# Substitutions in an antibody Fv designed against a MIP18 family-like protein

The target was a MIP18 family-like domain-containing protein.

Target sequence: MSSLEDNIVKAIQKVYDPEIPVNIYELGLIYDIKIKDDGDVDIDMTLTSPFCPVAGTLPKEVAARVSEVEGVKKANVELVFEPAWSIDLMSDEAKLELNMTDNFSV

Starting Fv, numbered sequentially along each chain: VH: QVQLVQSGAEVKKPGASVKVSCKAFGYPFTSYSIHWVRQAPGQGLEWVGWIFPLYGITNYAQKFQGRVTMTRDTSISTAYMELSRLRSDDTAVYYCARNLPDYPAFAIWGQGTMVTVSS VL: DIQMTQSPSSVSASVGDRVTIACRASESIDTYLNWYQQRPGKAPQLLIYAASNLQSGVPSRFSGSGSGTDFTLTINSLQPEDFATYYCQQSLGPHYTFGGGTKLEIK

Predicted complex (target, then binder):
């Protein structure tokens, strides 16, 4: 993919989850990035919990940061909850940084 | 009213363990991380780690890896921090804290628990 | 880990003075910088989050500025209740770190 996609990913990597302080790309919250021919960018993202208090603010921060990338006309971010997020979606690097417990029965 | 209420002061000998509790009131306990911060007498603040109660996911400062365990009991909205193999320089006030709803800043603090480690 | 350096370590000032406290990060933390006030024998209290946002209930004489690595806390027209220790803290993560503190004393 082009340097545009790389720069979009870099912008997303500056956004952190306030409860699990790992950038949201390494956390596995980004499900899809579609760069359209007109320079619009559509992003599907999720949250670590459907009850997360940042449901209204985190997508707005992602849209704002991606919109600042050179070559992006407009960024549209949509919350999706299928598939549900799980800790298996985290990158291996992020998993190693966090001292995870196997307490996932909730 | 949102608040965090901690267990009482502890006096321990070197080599022992201590478990401090932090009970949450007035908010959905599982939706917010609980952070632990300590302060040795006359010293600054030192971050120990956090637990996210919904999944029990934890992260510890490097200094405490292998000696600290953070757990929770969601049925009573309570987080715990256990510190093992205590040394005299673990003497400190231990605070639990919670973030703002939408930003990682410690808006709510417990009253602190004094842990004294002495021979 | 990201190291946070505060200066000065202490300052003496009079009621009505303007005080500025500096905080520097060892690498860019964007605006993930918070300020806390701690009075003797009390838990810390959040003053400012995200570099410049006043926490609810904090008097307008407090202000914060900065981004990247260099941040300041300013107290205009110092009041008797402002004599305390002030801490900056980065919350970019994954490990949070505090500055060493600045003790503000009455002259």
């Amino acid at each position: 993919m082009s340097s545009l996609e790389d720069n979009i990913v870099k912008a997303i990597q500056k956004v952190y989850d306030p409860e699990i302080p790992v950038n949201i790309y390494e956390l596995g919250l980004i499900y899809d990035i579609k760069i359209k021919d007109d320079g619009d960018v559509d992003i599907d993202m999720t949250l670590t919990s459907p009850f997360c208090p940042v449901a209204g603010t985190l997508p707005k921060e992602v849209a704002a940061r991606v919109s600042e990338v050179e070559g992006v006309k407009k960024a549209n971010v949509e919350l999706v909850f299928e598939p549900a997020w799980s800790i298996d979606l985290m990158s291996d690097e992020a998993k190693l940084e966090l001292n995870m417990t196997d307490n996932f029965s909730v | 009213q949102v608040q965090l209420v901690q267990s009482g002061a502890e006096v321990k000998k070197p080599g022992a363990s201590v478990k401090v509790s932090c009970k949450a009131f007035g908010y959905p306990f599982t939706s917010y991380s609980i952070h632990w911060v300590r302060q040795a007498p006359g010293q600054g603040l030192e971050w120990v780690g956090w637990i996210f109660p919904l999944y029990g996911i934890t992260n510890y400062a490097q200094k405490f890896q292998g000696r600290v365990t953070m757990t929770r009991d969601t049925s009573i909205s309570t987080a715990y921090m256990e510190l093992s193999r205590l040394r005299s320089d673990d003497t400190a006030v231990y605070y639990c804290a919670r973030n703002l709803p939408d930003y990682p800043a410690f808006a709510i603090w417990g009253q602190g628990t004094m842990v004294t480690v002495s021979s | 880990d990201i190291q946070m350096t505060q200066s000065p370590s202490s300052v003496s000032a009079s009621v009505g003075d303007r005080v500025t406290i500096a905080c520097r990060a060892s690498e860019s933390i964007d605006t993930y910088l918070n300020w806390y006030q701690q009075r003797p024998g009390k838990a810390p209290q959040l003053l400012i989050y995200a570099a410049s946002n006043l926490q609810s209930g904090v008097p307008s004489r407090f202000s914060g500025s900065g981004s990247g690595t260099d941040f300041t806390l300013t107290i205009n027209s110092l009041q008797p209740e402002d004599f305390a220790t002030y801490y900056c803290q980065q919350s970019l993560g994954p490990h949070y770190t505090f500055g060493g503190g600045t003790k503000l004393e009455i002259k």

All structures and binding outcomes described here were predicted by a computational model rather than measured.

## VL L33->F and VL H95->R

In this mutant, predicted recognition of the target improved over the starting design, the initial reference. VL H95, in CDR-L3, had made no stable contact, whereas the longer, positively charged arginine formed a salt bridge with target E97. VL position 33 stayed out of contact, so the bridge was the likelier cause, although it was not isolated. Both substitutions entered the reference.

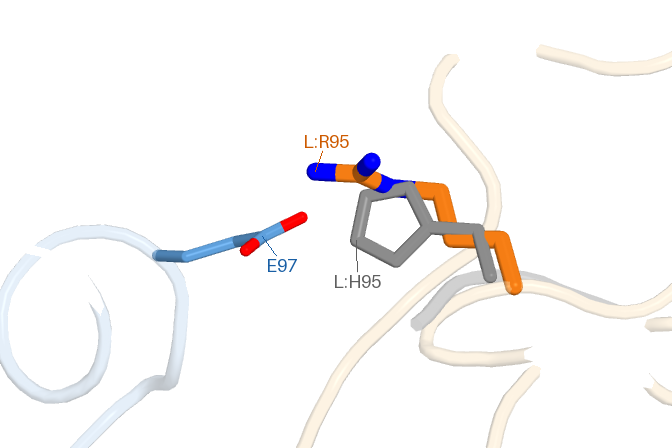
VL H95->R beside target E97, with the old side chain in gray, the new in orange and the target in blue. The close-ups each come from a single predicted structure, whose polar contacts are dashed; the text follows the consensus of the predictions, so the two can differ.

## VH S31->A and VH T58->L

This mutant was predicted to be an impaired binder and was discarded. In CDR-H2, VH L58 kept the backbone hydrogen bond with target N99 and rested against target N99 and T101, but lost threonine's side-chain bond to the former. VH A31 no longer grazed target F51 and P53. Removing either hydroxyl may have outweighed the added packing.

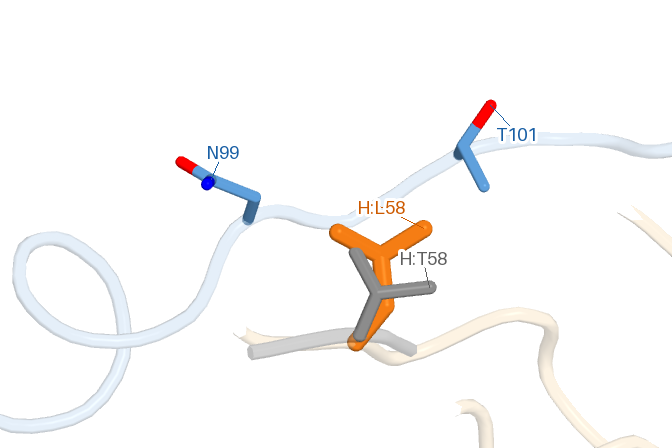
VH T58->L with target N99 and T101.

## VH Y55->W, VH G56->A and VL P94->I

With these substitutions in place, modelled engagement was far worse, and the reference stood. VH W55 extended its contacts beyond target W85 and I87 to S86 and F104, while VL I94 additionally reached target V22. However, hydrogen bonds disappeared from VH position 56 to target T101, VH T58 to target N99, and VL Y32 to target Y16. The extra bulk perhaps disturbed the fit.

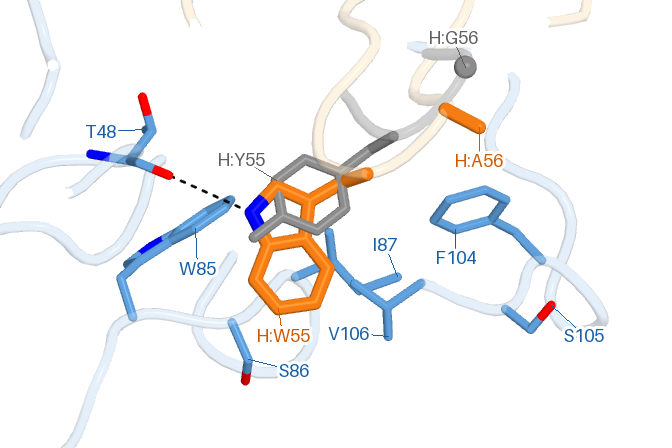
VH Y55->W and VH G56->A among target residues including W85, S86, I87 and F104.

## VH T58->S and VL Y96->F

The computed verdict on this pair was beneficial, and both were retained. VH S58 kept only the backbone bond with target N99, and VL F96 lay against target P21 as tyrosine had. The gains arose elsewhere: VH Y55 hydrogen-bonded to the backbone of target T48, VH I57 met target I87, and VH N99 bonded to target E19. Trimming either side chain may have let the loops settle closer.

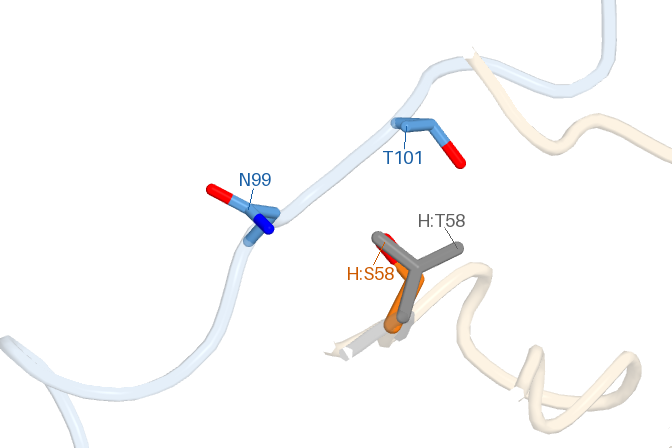
VH T58->S with target N99 and T101.

## VH S31->D and VH Y103->E

Predicted recognition by this mutant roughly equalled that of the reference, which was kept. In CDR-H1, VH D31 exchanged packing against target P53 for faint contact with target E19 and S49. In CDR-H3, VH E103 only brushed target P18, like the tyrosine before it. Both positions appeared peripheral enough to accept a negative charge.

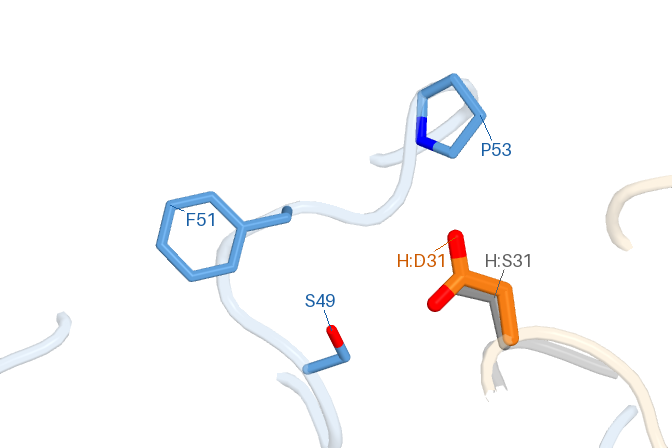
VH S31->D with target S49, F51 and P53.

## VH Y103->E and VL Q55->H

The prediction here was an equivalent binder, and the pair was not adopted. VL position 55, in CDR-L2, had no lasting target contact with either residue, and VH E103 again skimmed target P18. VH Y32 lost its packing against target P53 without evident net cost. The ring of VH Y103 thus seemed dispensable.

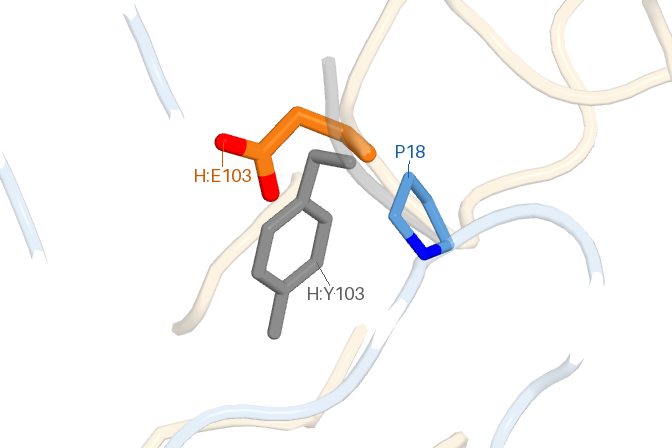
VH Y103->E with target P18.

## VH P28->I, VH D102->G and VH Y103->E

With these three in place, the target was predicted to be engaged better, and the mutant became the reference. The contacts did not explain why. VH position 28 remained off the interface, VH position 103 still brushed target P18, and VH G102 grazed target P18, P53 and V54 where aspartate had grazed P18, V54 and T57. Removing a proline or adding a glycine may have relaxed a loop.

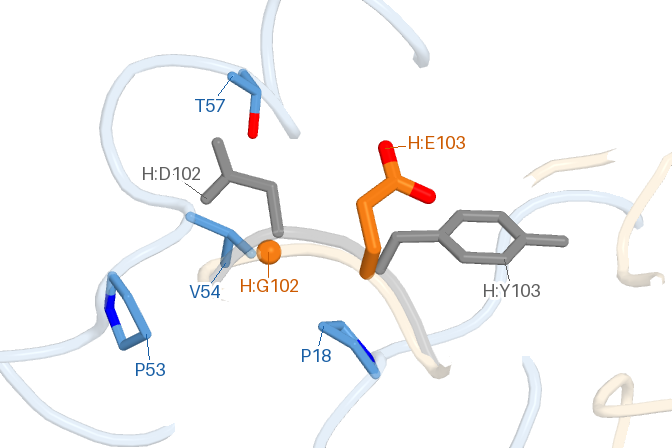
VH D102->G and VH Y103->E with target P18, P53, V54 and T57.

## VH Y55->V and VL Y32->F

This pair was computed to be strongly detrimental and was rejected. VH V55 still touched target I87 but lost the packing against target W85 and the hydrogen bond to target T48. In CDR-L1, VL F32 stayed against target Y16 but, lacking a hydroxyl, could not bond to the backbone of target K14 and Y16. VH P104 also left target P18. Either tyrosine could have accounted for the decline.

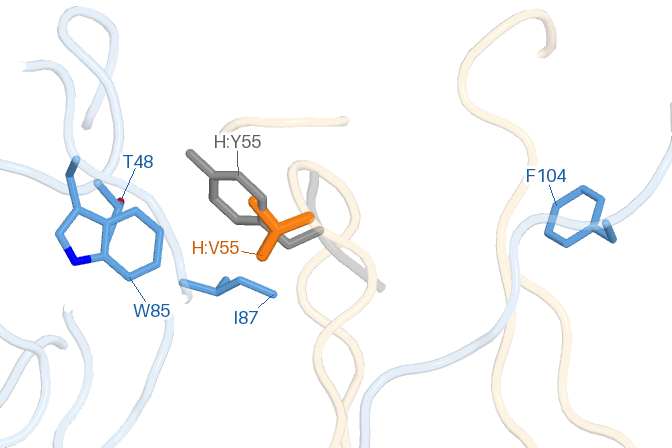
VH Y55->V with target T48, W85, I87 and F104.

## VH W50->L and VL R95->H

In this mutant, predicted recognition was far poorer than in the reference, and neither substitution was kept. VH W50 had covered a hydrophobic patch of target I20, P21 and L98; the smaller leucine met target E19 instead, with the Fv in a different pose. Reverting VL R95 removed the salt bridge to target E97. Losing one or both anchors probably allowed the shift.

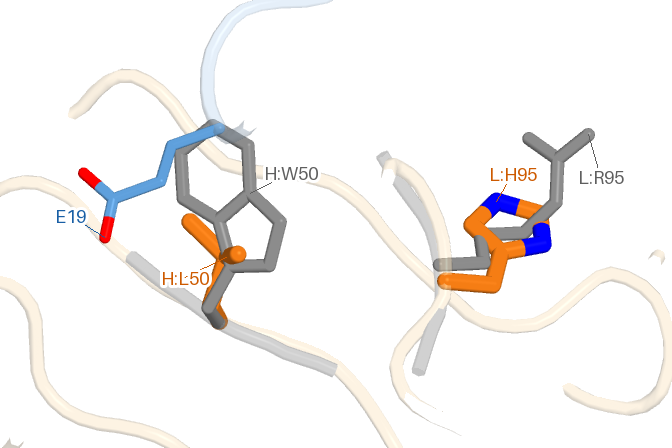
VH W50->L and VL R95->H with target E19, the old binder superimposed on the new pose.

## VH G56->M and VH S58->H

The modelled result was an impaired binder, leaving the reference unchanged. VH G56 and VH S58 had paired backbone to backbone with T101 and N99 of a target strand. Methionine and histidine made only glancing contacts, and VH Y55 lost its bond to target T48. Such pairing requires close approach, which these large side chains plausibly hindered together.

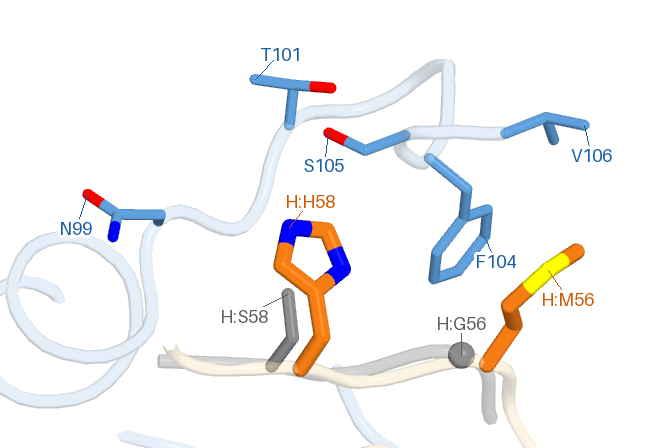
VH G56->M and VH S58->H with target N99, T101, F104, S105 and V106.

## VH L54->E and VL P94->S

With this pair in place, predicted engagement was worse, and both were set aside. VH E54 lost leucine's light contact with target T48 and S49. VL S94 gained hydrogen bonds to target P21 and E97, but the latter lost its salt bridge with VL R95 and its backbone bond with VH N59. The rigid proline may have held CDR-L3 in a more useful shape.

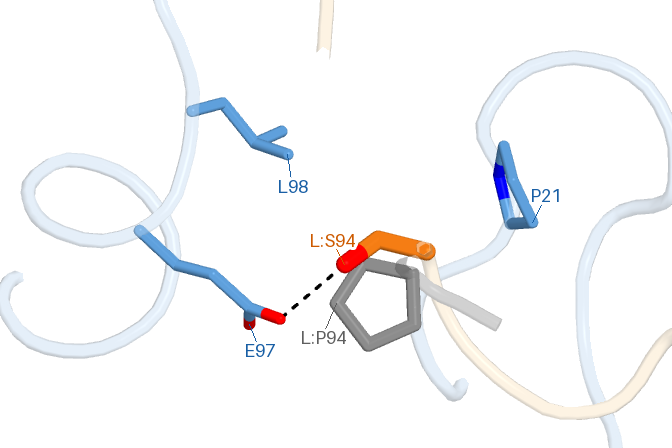
VL P94->S with target P21, E97 and L98.

## VH S33->N and VH Y55->I

The computed verdict was severely detrimental, and the mutant was dropped. It could not be placed reliably on the target, so its contacts were unknown. In the reference, VH S33 had nestled against target E19 and hydrogen-bonded with it, while VH Y55 had reached target T48, W85 and I87. Asparagine may have crowded the first site, and isoleucine offered neither ring nor hydroxyl to the second.

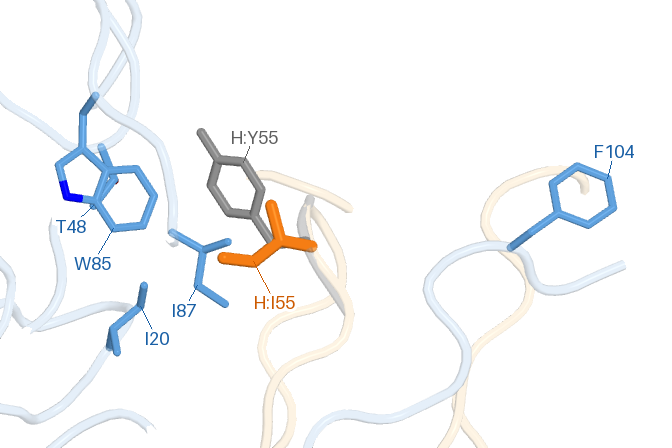
VH Y55->I with target I20, T48, W85, I87 and F104.

## VH E103->K and VL F96->W

Recognition by this mutant was predicted to be poorer, so the reference was retained. VL W96 preserved the contact with target P21, and VH K103 only skirted target P18 and T57, but VH N99 lost its hydrogen bond to target E19. The larger ring may have displaced its neighbours, though the charge reversal could also have contributed.

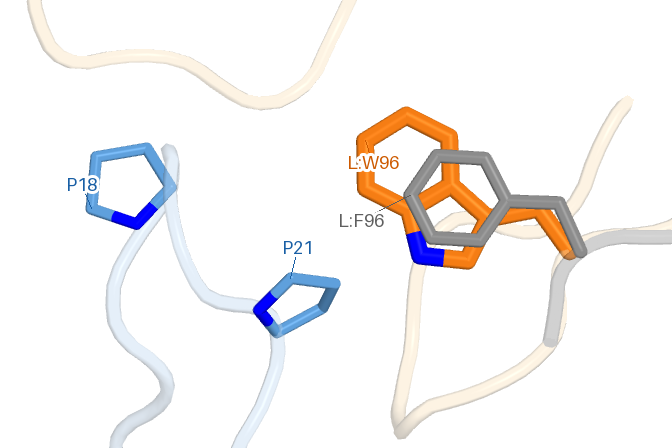
VL F96->W with target P18 and P21.

## VH Y55->V and VL Y32->I

This mutant was predicted to be a greatly impaired binder and was not carried forward. No dependable pose emerged. Each tyrosine had combined packing against an aromatic residue, target W85 or Y16, with hydrogen bonding to the target backbone. Branched aliphatic side chains could presumably not reproduce that dual role.

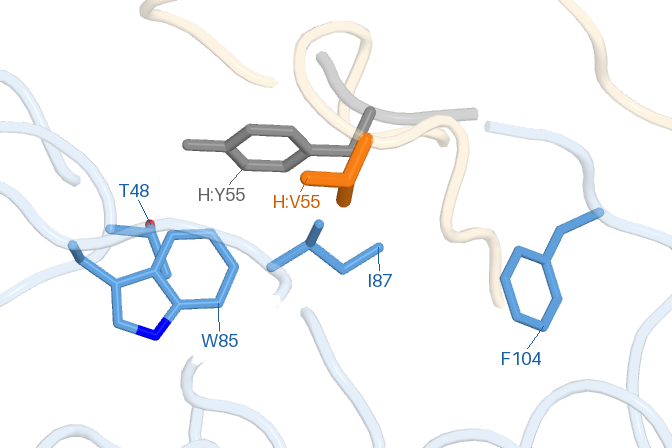
VH Y55->V with target T48, W85, I87 and F104.

## VH S31->D, VH E103->K and VL L92->P

With these substitutions in place, modelled engagement fell below that of the reference, and none was adopted. The contacts offered little explanation: VH D31 and VH K103 remained marginal, and VL P92 lay against target Y16 as leucine had. Since VH D31 had been tolerated earlier, the lysine or a proline-imposed strain in CDR-L3 seemed the likelier cause.

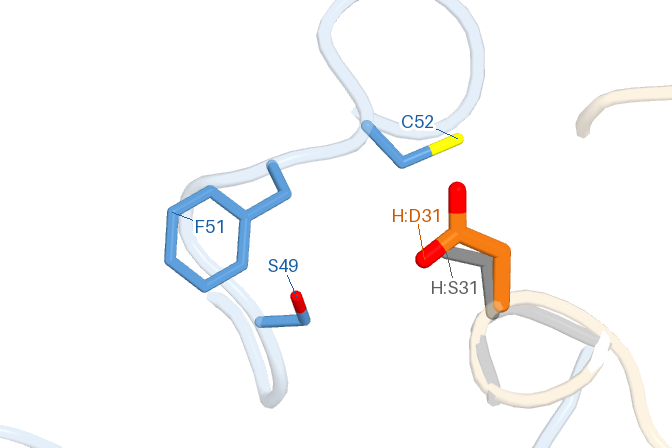
VH S31->D with target S49, F51 and C52.

## The resulting design and the target's preferences

The best design combined VH P28->I, T58->S, D102->G and Y103->E with VL L33->F, H95->R and Y96->F. It was predicted to bind far better than the starting Fv, with a confidently modelled interface.

Final sequence: VH: QVQLVQSGAEVKKPGASVKVSCKAFGYIFTSYSIHWVRQAPGQGLEWVGWIFPLYGISNYAQKFQGRVTMTRDTSISTAYMELSRLRSDDTAVYYCARNLPGEPAFAIWGQGTMVTVSS VL: DIQMTQSPSSVSASVGDRVTIACRASESIDTYFNWYQQRPGKAPQLLIYAASNLQSGVPSRFSGSGSGTDFTLTINSLQPEDFATYYCQQSLGPRFTFGGGTKLEIK

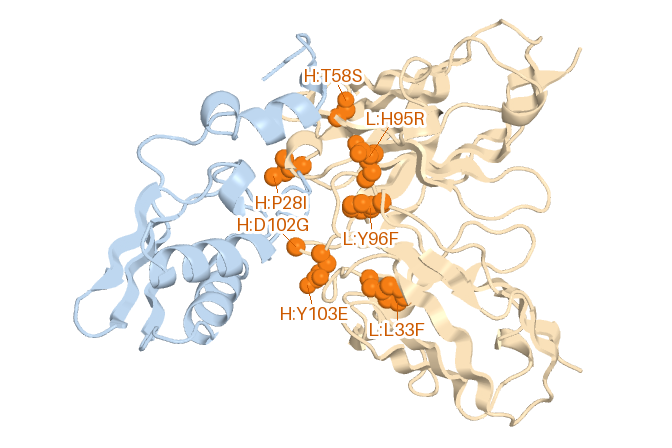
The final complex, with the target in pale blue, the Fv in pale orange and side chains differing from the start as orange spheres.

The predictions favored an aromatic core around target residues P18 to P21: VH W50 over target I20, P21 and L98, VH F52 against target E19 and I20, and VL F96 against target P21. Small, polar VH S33, together with VH N99, supplied hydrogen bonds to target E19. Tyrosine was preferred at VH position 55 and VL position 32, where ring and hydroxyl both found partners. Compact VH G56 and VH S58 suited backbone pairing with the target strand, while positively charged VL R95, beside rigid VL P94, complemented target E97.

The predictions disfavored mutants that replaced either tyrosine, shrank VH W50, enlarged VH S33 or VL F96, added bulk along the target strand, replaced VL P94 or placed lysine at VH position 103. Because substitutions were always made in combination, these assignments remained inferences. Overall, the models favored preserving the aromatic anchors and backbone hydrogen bonds over adding contacts at their expense.